User: The target is a bacterial GNAT family acetyltransferase.

Target sequence: MYIVDHETANKRFLIRDNGAIAAEMTYVPSSPELYIVDHTLVDNAYRGQGLGDKLFKAMVEYARENGIKIIPLCPFAKGRFEHYSEDADVLNK

Starting nanobody sequence: QLQLVESGGGLVQAGGSMRLSCAASRNINNHSVGWHRQAPGKQRELVAKIVLEQSAEADSVKGRFTISRDNTKNTVYLQMNSLKVEDTAVYYCAARNVDTHDLYWGQGTQVTVSS

Here is the predicted structure of the unmutated complex.
Amino acid sequence: MYIVDHETANKRFLIRDNGAIAAEMTYVPSSPELYIVDHTLVDNAYRGQGLGDKLFKAMVEYARENGIKIIPLCPFAKGRFEHYSEDADVLNK
Amino acid sequence: QLQLVESGGGLVQAGGSMRLSCAASRNINNHSVGWHRQAPGKQRELVAKIVLEQSAEADSVKGRFTISRDNTKNTVYLQMNSLKVEDTAVYYCAARNVDTHDLYWGQGTQVTVSS
Repeated sequence: MYIVDHETANKRFLIRDNGAIAAEMTYVPSSPELYIVDHTLVDNAYRGQGLGDKLFKAMVEYARENGIKIIPLCPFAKGRFEHYSEDADVLNK
Repeated sequence: QLQLVESGGGLVQAGGSMRLSCAASRNINNHSVGWHRQAPGKQRELVAKIVLEQSAEADSVKGRFTISRDNTKNTVYLQMNSLKVEDTAVYYCAARNVDTHDLYWGQGTQVTVSS
């Protein structure tokens, strides 16, 4: 079972497997209300298991709970906001 | 391929200031650029990041360190004020292409803060 960890000090949402980084989504918190998502990567060994979506949904839930809008700079995050129209409430236009 | 060269490190007394520079060999407008540091026996840690015109610093250095960039010189700076002995580390510049995820590191520059 994969758990998303939010490492605020490292400005990333992260999934580990036995100490190894399986997937990560990083951001620049330019203000308390505005985060730029600049990088998302799922390790090749872990692809096909929905880890990117787990990171995305964790980020969206955190943003919603904390009044944060997201600028999805990285291509993965852009695609997820296009796919999950229900998450547009945290999308910064 | 992208080359990053850090400069500006050295010895400084606690309470002092120092500015690090990270010169890129080509345009880095589409890169997220960060400063990281590694003290002896510790893991490398993020100190500050900048992408486009938006930036953030680690909580441990917030209010003391400021990251900035000059796109006309392909250079990113770290202004370090009110330096503490615990800021002693090798400081590394890193740039990540937002689209390709390619990550490039500089060789590092030593910062030593004496009491």

All structures and outcomes here are computed predictions, and none is measured.

The first step, numbering sequentially along each chain, is Ser32Lys. The binder's Ser32, in CDR1, sits against target Asp38 and hydrogen-bonds to it. True or false: this variant is predicted to bind less tightly than the start, our initial reference.

Expert: True, it is predicted to bind far less tightly. No reliable binding pose emerges. Although lysine's charge complements aspartate, its long chain probably cannot fit where serine makes a short hydrogen bond.

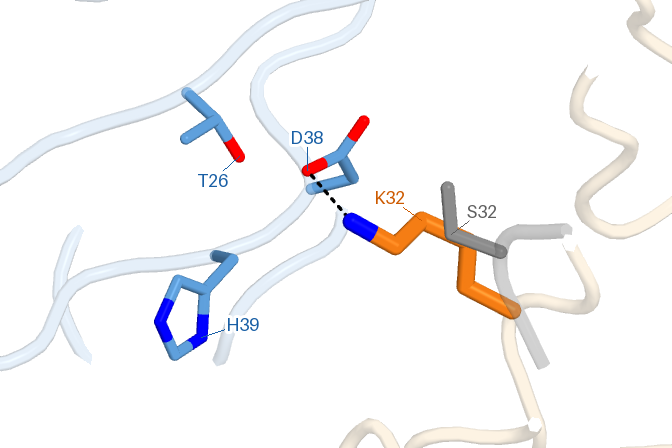
Ser32Lys, with the old side chain in gray, the new one in orange, and target Thr26, Asp38 and His39 in blue. In every panel, a dashed line is a polar contact in that particular model; the text counts only contacts that most of the models share.

User: The binder's Val98, in CDR3, rests on Leu73 in a target loop. If Val98Leu is made, does predicted binding suffer?

Expert: Yes, it suffers, and the binder's placement becomes uncertain. Leucine is also hydrophobic, but it branches farther from the backbone, a shape that may suit this spot poorly.

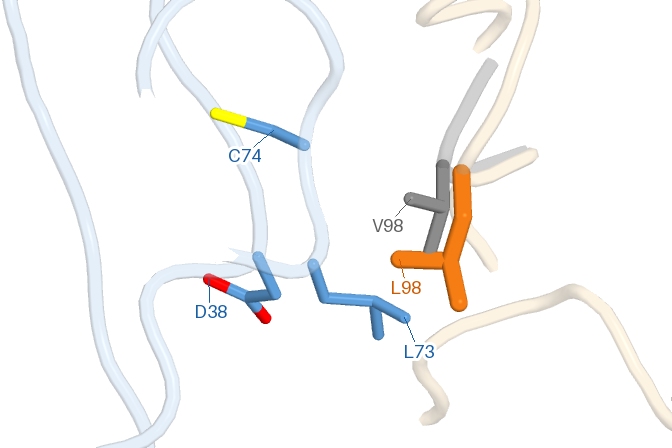
Val98Leu laid onto the reference pose, near target Asp38, Leu73 and Cys74.

User: Tell me what Val98Thr, at that same contact with target Leu73, does to predicted affinity.

Expert: It lowers it, leaving no dependable pose. Threonine has nearly valine's shape but swaps a methyl for a hydroxyl, which suggests that Leu73 needs a nonpolar partner.

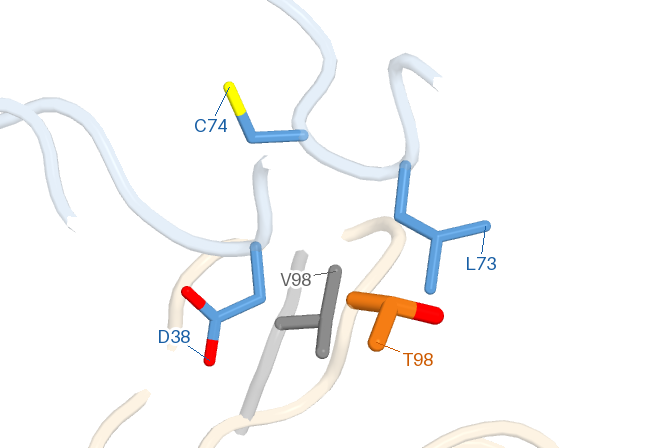
Val98Thr beside target Asp38, Leu73 and Cys74.

User: Ser32Phe replaces the serine bonded to target Asp38. True or false: modelled binding is weaker than the reference's.

Expert: True, it is weaker. The complex is too uncertain to read contacts from, but the ring lacks a hydroxyl for Asp38 and may crowd it.

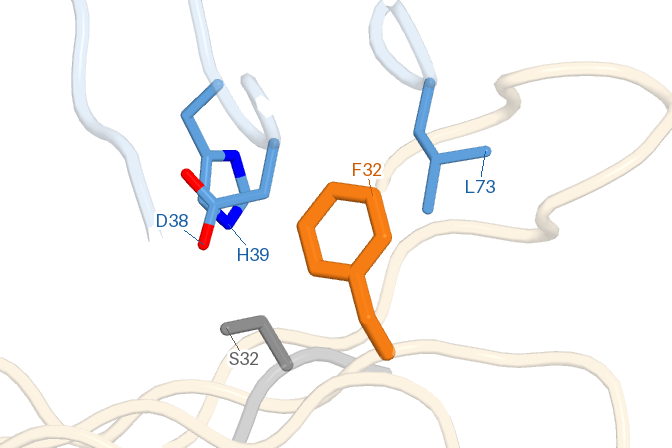
Ser32Phe with target Asp38, His39 and Leu73.

User: The binder's Lys49, in CDR2, forms a salt bridge with target Asp38, hydrogen-bonds to the backbone of Tyr27 and lies against Val28, all in target strands. Would Lys49Tyr hurt predicted binding?

Expert: Yes, severely, and no clear pose remains. Tyrosine gives up the positive charge, and its rigid ring probably cannot follow lysine's path across the strands.

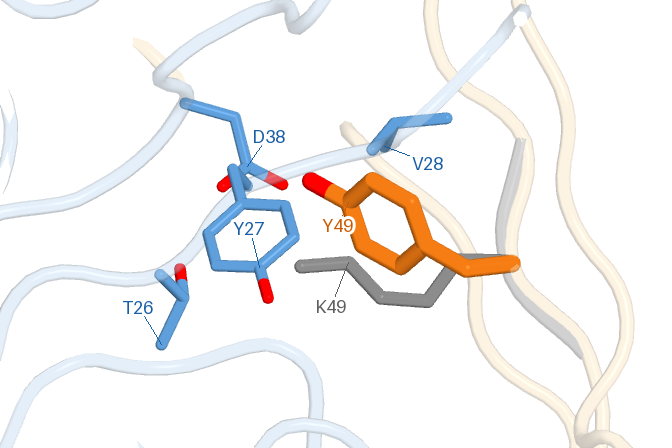
Lys49Tyr overlaid on the reference pose, with target Thr26, Tyr27, Val28 and Asp38.

User: The binder's Gln54, in CDR2, hydrogen-bonds to target Ser30 and touches both it and Ile36. What does Gln54Ala do to computed affinity?

Expert: It raises it, so this variant becomes the reference. Alanine loses the hydrogen bond but still touches Ser30 and Ile36, and adds target Val28. Elsewhere, binder Lys49 loses its bond to target Tyr27, and binder Ala56 leaves target Pro29. A small side chain may let the loop settle more snugly here.

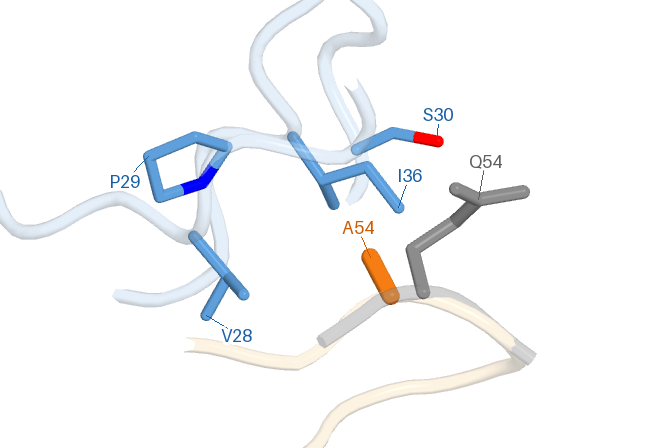
Gln54Ala among target Val28, Pro29, Ser30 and Ile36.

User: The binder's Arg96, in CDR3, leans on His39 in a target strand. True or false: Arg96Thr is expected to bind less tightly than the new reference.

Expert: True, expected binding drops. Threonine still touches His39, and binder Leu46 and Ala56 gain contacts with target Asn10 and Pro29, respectively. These contacts do not explain the loss.

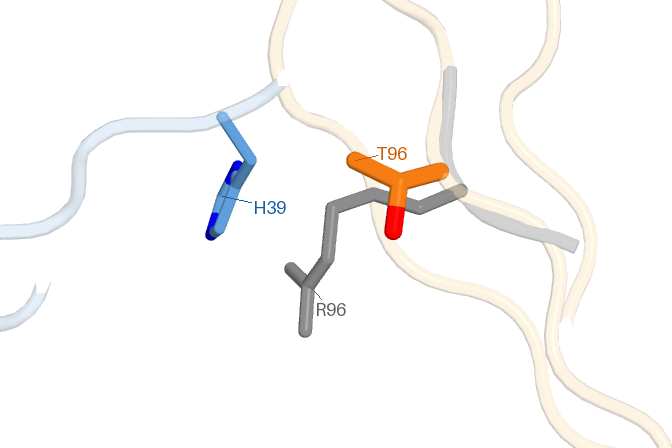
Arg96Thr next to target His39.

User: The binder's His101, also in CDR3, touches target His39 and hydrogen-bonds to it. With His101Gly, does modelled binding suffer?

Expert: No, it actually improves, and the mutation joins Gln54Ala in the reference. Glycine only grazes His39, while binder Arg96 gains a hydrogen bond to that residue. Removing the ring may free His39 to pair with the arginine.

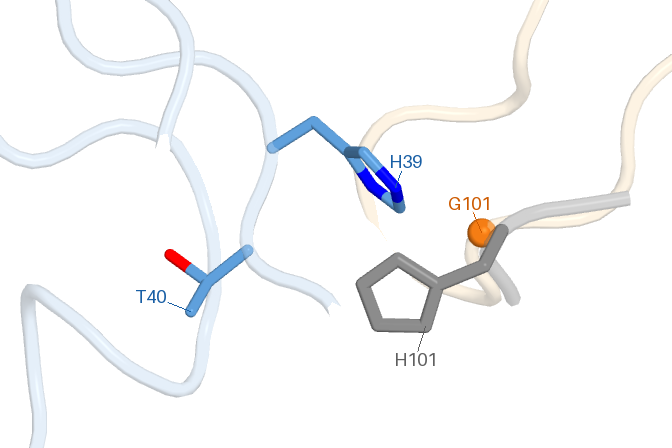
His101Gly with target His39 and Thr40.

User: The binder's Ser55, in CDR2, just brushes target Val28 and Pro29. Tell me what Ser55Ile does to predicted affinity.

Expert: It lowers it sharply. Isoleucine makes the same faint contacts, and binder Leu52 loses touch with target Leu73. The bulky, branched side chain may distort CDR2.

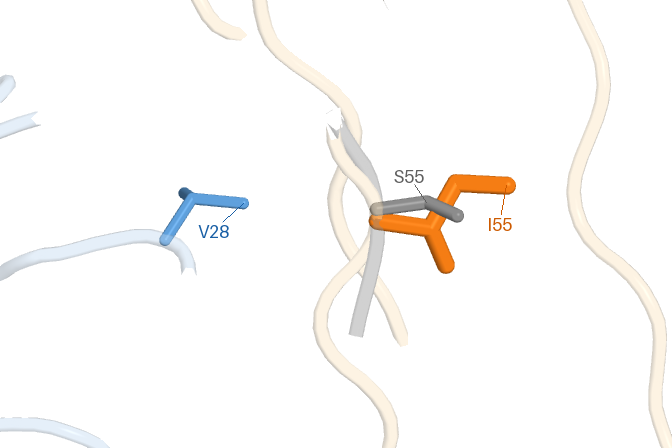
Ser55Ile near target Val28.

User: Arg96Lys changes the arginine that now both touches target His39 and hydrogen-bonds to it. True or false: computed binding weakens.

Expert: True, by a wide margin. Lysine keeps the charge and the contact but loses the hydrogen bond, so arginine's longer reach and guanidinium group seem to matter beyond charge alone.

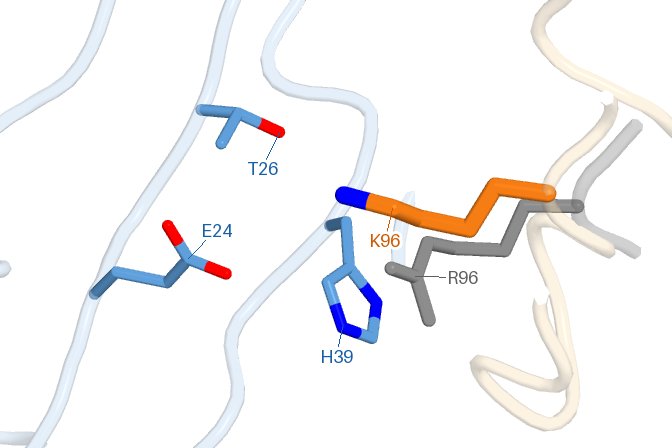
Arg96Lys with target Glu24, Thr26 and His39.

User: In the reference, binder Lys49 touches target Val28 and forms a salt bridge with Asp38. Does predicted binding suffer with Lys49Ala?

Expert: Yes, greatly, and the binder has no trustworthy placement. Alanine is too small to crowd anything, which points to the loss of lysine's length and charged tip.

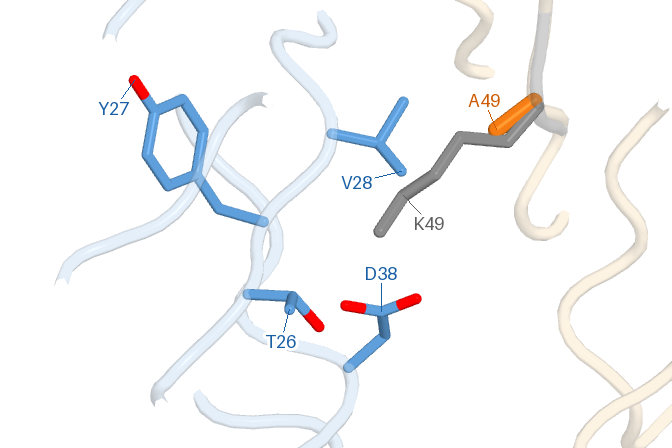
Lys49Ala placed on the reference pose, beside target Thr26, Tyr27, Val28 and Asp38.

User: What does Val98Ile, at the valine resting on target Leu73, do to expected affinity?

Expert: It leaves it about unchanged, and the reference keeps valine. Isoleucine maintains the Leu73 contact. Like valine, it is both nonpolar and branched at the beta carbon, which may be why it is tolerated where leucine and threonine are not.

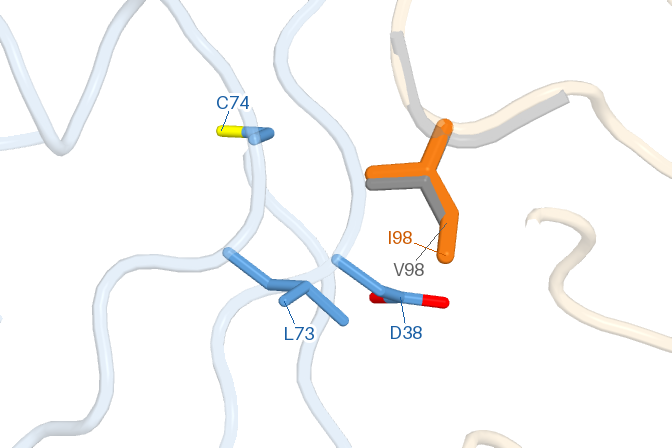
Val98Ile alongside target Asp38, Leu73 and Cys74.

User: Arg96Leu replaces the arginine bonded to target His39. True or false: the variant is predicted to bind less tightly than the reference.

Expert: True, much less tightly. Leucine lies against His39, but its side chain cannot form a hydrogen bond. As with lysine, contact alone appears insufficient.

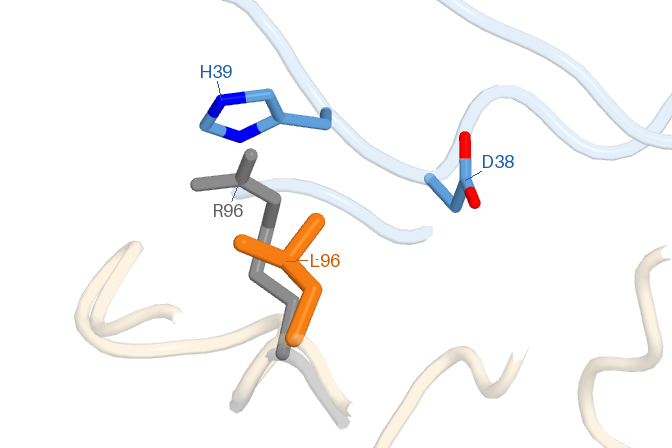
Arg96Leu near target Asp38 and His39.

User: The binder's Ala54 currently nestles against target Ser30 and Ile36. Would Ala54Val harm modelled binding?

Expert: Yes, badly. Valine keeps both contacts, binder Lys49 regains its backbone bond to target Tyr27, and binder Ala56 meets target Lys11, so the contacts do not account for the drop. Since alanine outperforms both glutamine and valine, space is probably tight.

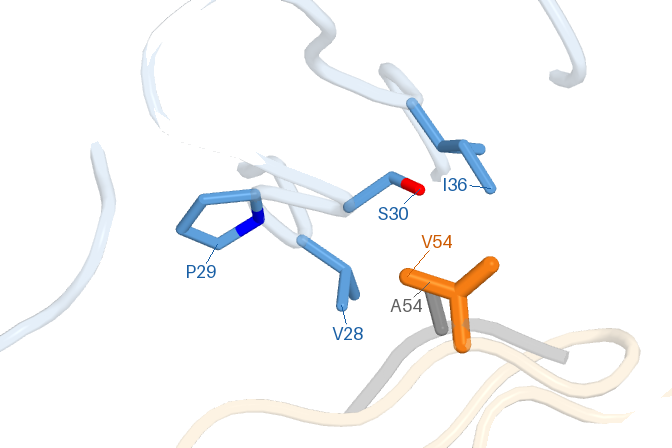
Ala54Val amid target Val28, Pro29, Ser30 and Ile36.

User: Lys49Phe replaces the lysine that touches target Val28 and pairs with Asp38. Tell me its effect on computed affinity.

Expert: It lowers it steeply, with no convincing pose. Together with tyrosine and alanine, this suggests that neither a ring nor a small group can stand in for a flexible, positively charged chain.

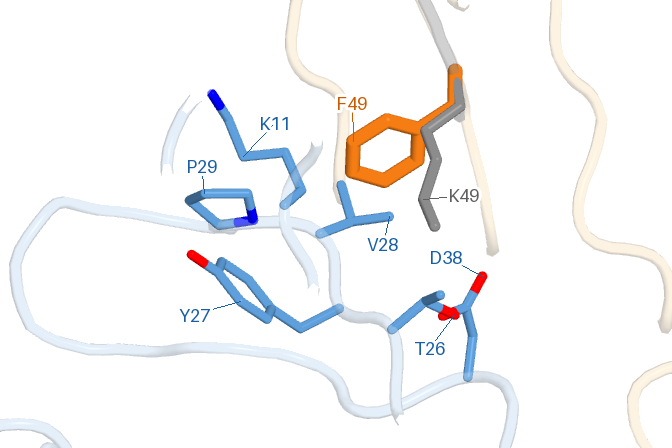
Lys49Phe laid onto the reference pose, with target residues including Lys11, Tyr27, Val28 and Asp38.

User: Ser55Val alters the serine that skims target Val28 and Pro29. True or false: predicted binding is looser than the reference's.

Expert: True, it is looser. Valine hardly reaches those residues either, so the contacts offer no explanation. Both valine and isoleucine are beta-branched, which may disfavor the backbone shape this loop needs.

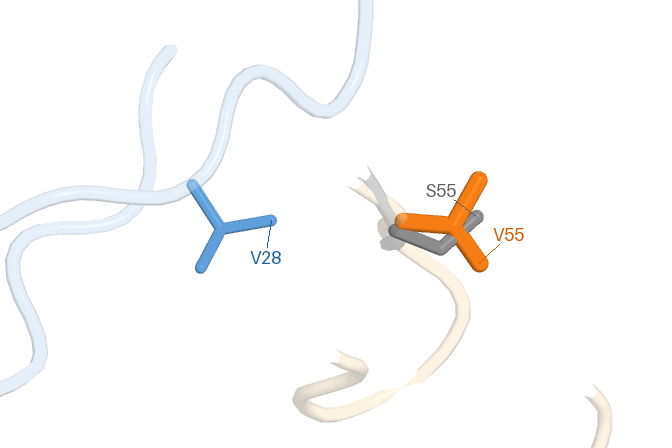
Ser55Val beside target Val28.

User: If Ser32Thr replaces the serine that touches and hydrogen-bonds to target Asp38, does expected binding suffer?

Expert: No, it improves, and the mutation is carried into the reference. Threonine keeps both interactions with Asp38. Binder Lys49 gives up its salt bridge to Asp38, but gains contact with target Lys11 and a bond to the Tyr27 backbone. The added methyl may fill a little space while holding the hydroxyl in position.

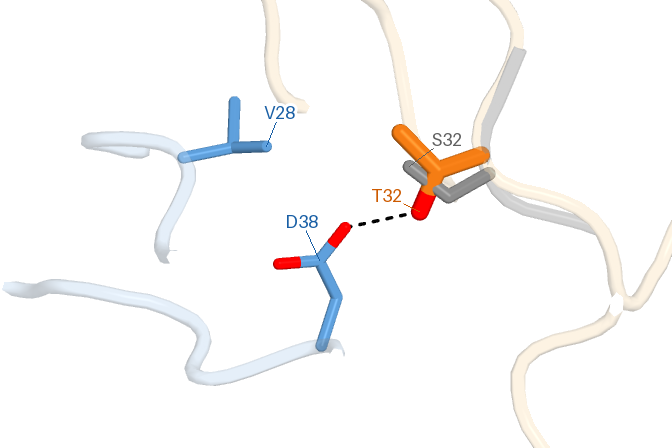
Ser32Thr with target Val28 and Asp38.

User: The binder's Thr32 now holds that hydrogen bond to target Asp38. What does Thr32Val do to predicted affinity?

Expert: It lowers it. Valine still touches Asp38, but the hydrogen bond is gone. The two side chains are almost the same shape, so the missing hydroxyl is the likely cause.

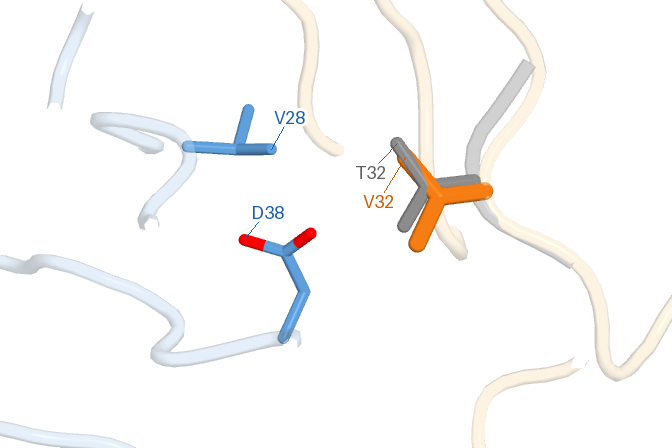
Thr32Val next to target Val28 and Asp38.

User: Which design ranks best overall?

Expert: Ser32Thr + Gln54Ala + His101Gly ranks highest. It is predicted to bind far better than the start, with a confidently modelled interface.

Its sequence: QLQLVESGGGLVQAGGSMRLSCAASRNINNHTVGWHRQAPGKQRELVAKIVLEASAEADSVKGRFTISRDNTKNTVYLQMNSLKVEDTAVYYCAARNVDTGDLYWGQGTQVTVSS

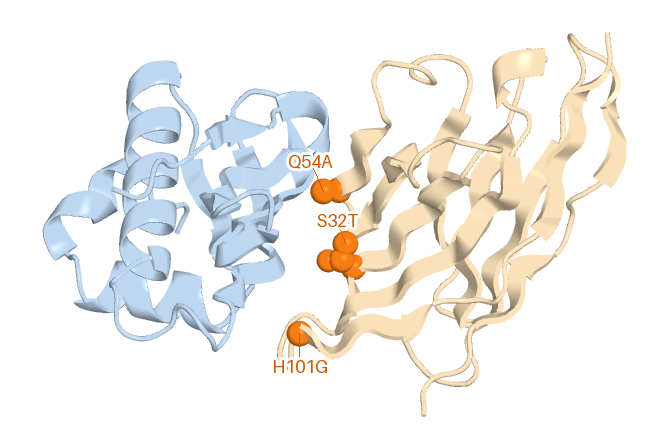
The whole final complex, with the target in pale blue, the binder in pale orange and the side chains that differ from the start as orange spheres.

User: What does this target want from a binder?

Expert: The predictions favor closely fitted polar contacts along the target's strands. Binder position 32 needs a small side chain with a hydroxyl for target Asp38, and threonine does best. Binder Arg96 supplies a hydrogen bond to target His39, apparently helped by glycine at 101. Binder Lys49 reaches target Lys11, Val28 and the Tyr27 backbone, although its salt bridge is absent from the best design.

Around these, the predictions favor compact nonpolar contacts: alanine at binder position 54 against target Val28 and Ser30, and valine or isoleucine at 98 against target Leu73. Binder Val51 also touches target Val28 and Ile36, and binder Leu52 touches Leu73, though no mutation tests either.

In the binder, they disfavor bulk or loss of the hydroxyl at 32, replacing Lys49 or Arg96, side chains larger than alanine at 54, beta-branched hydrophobic residues at 55, and leucine or threonine at 98.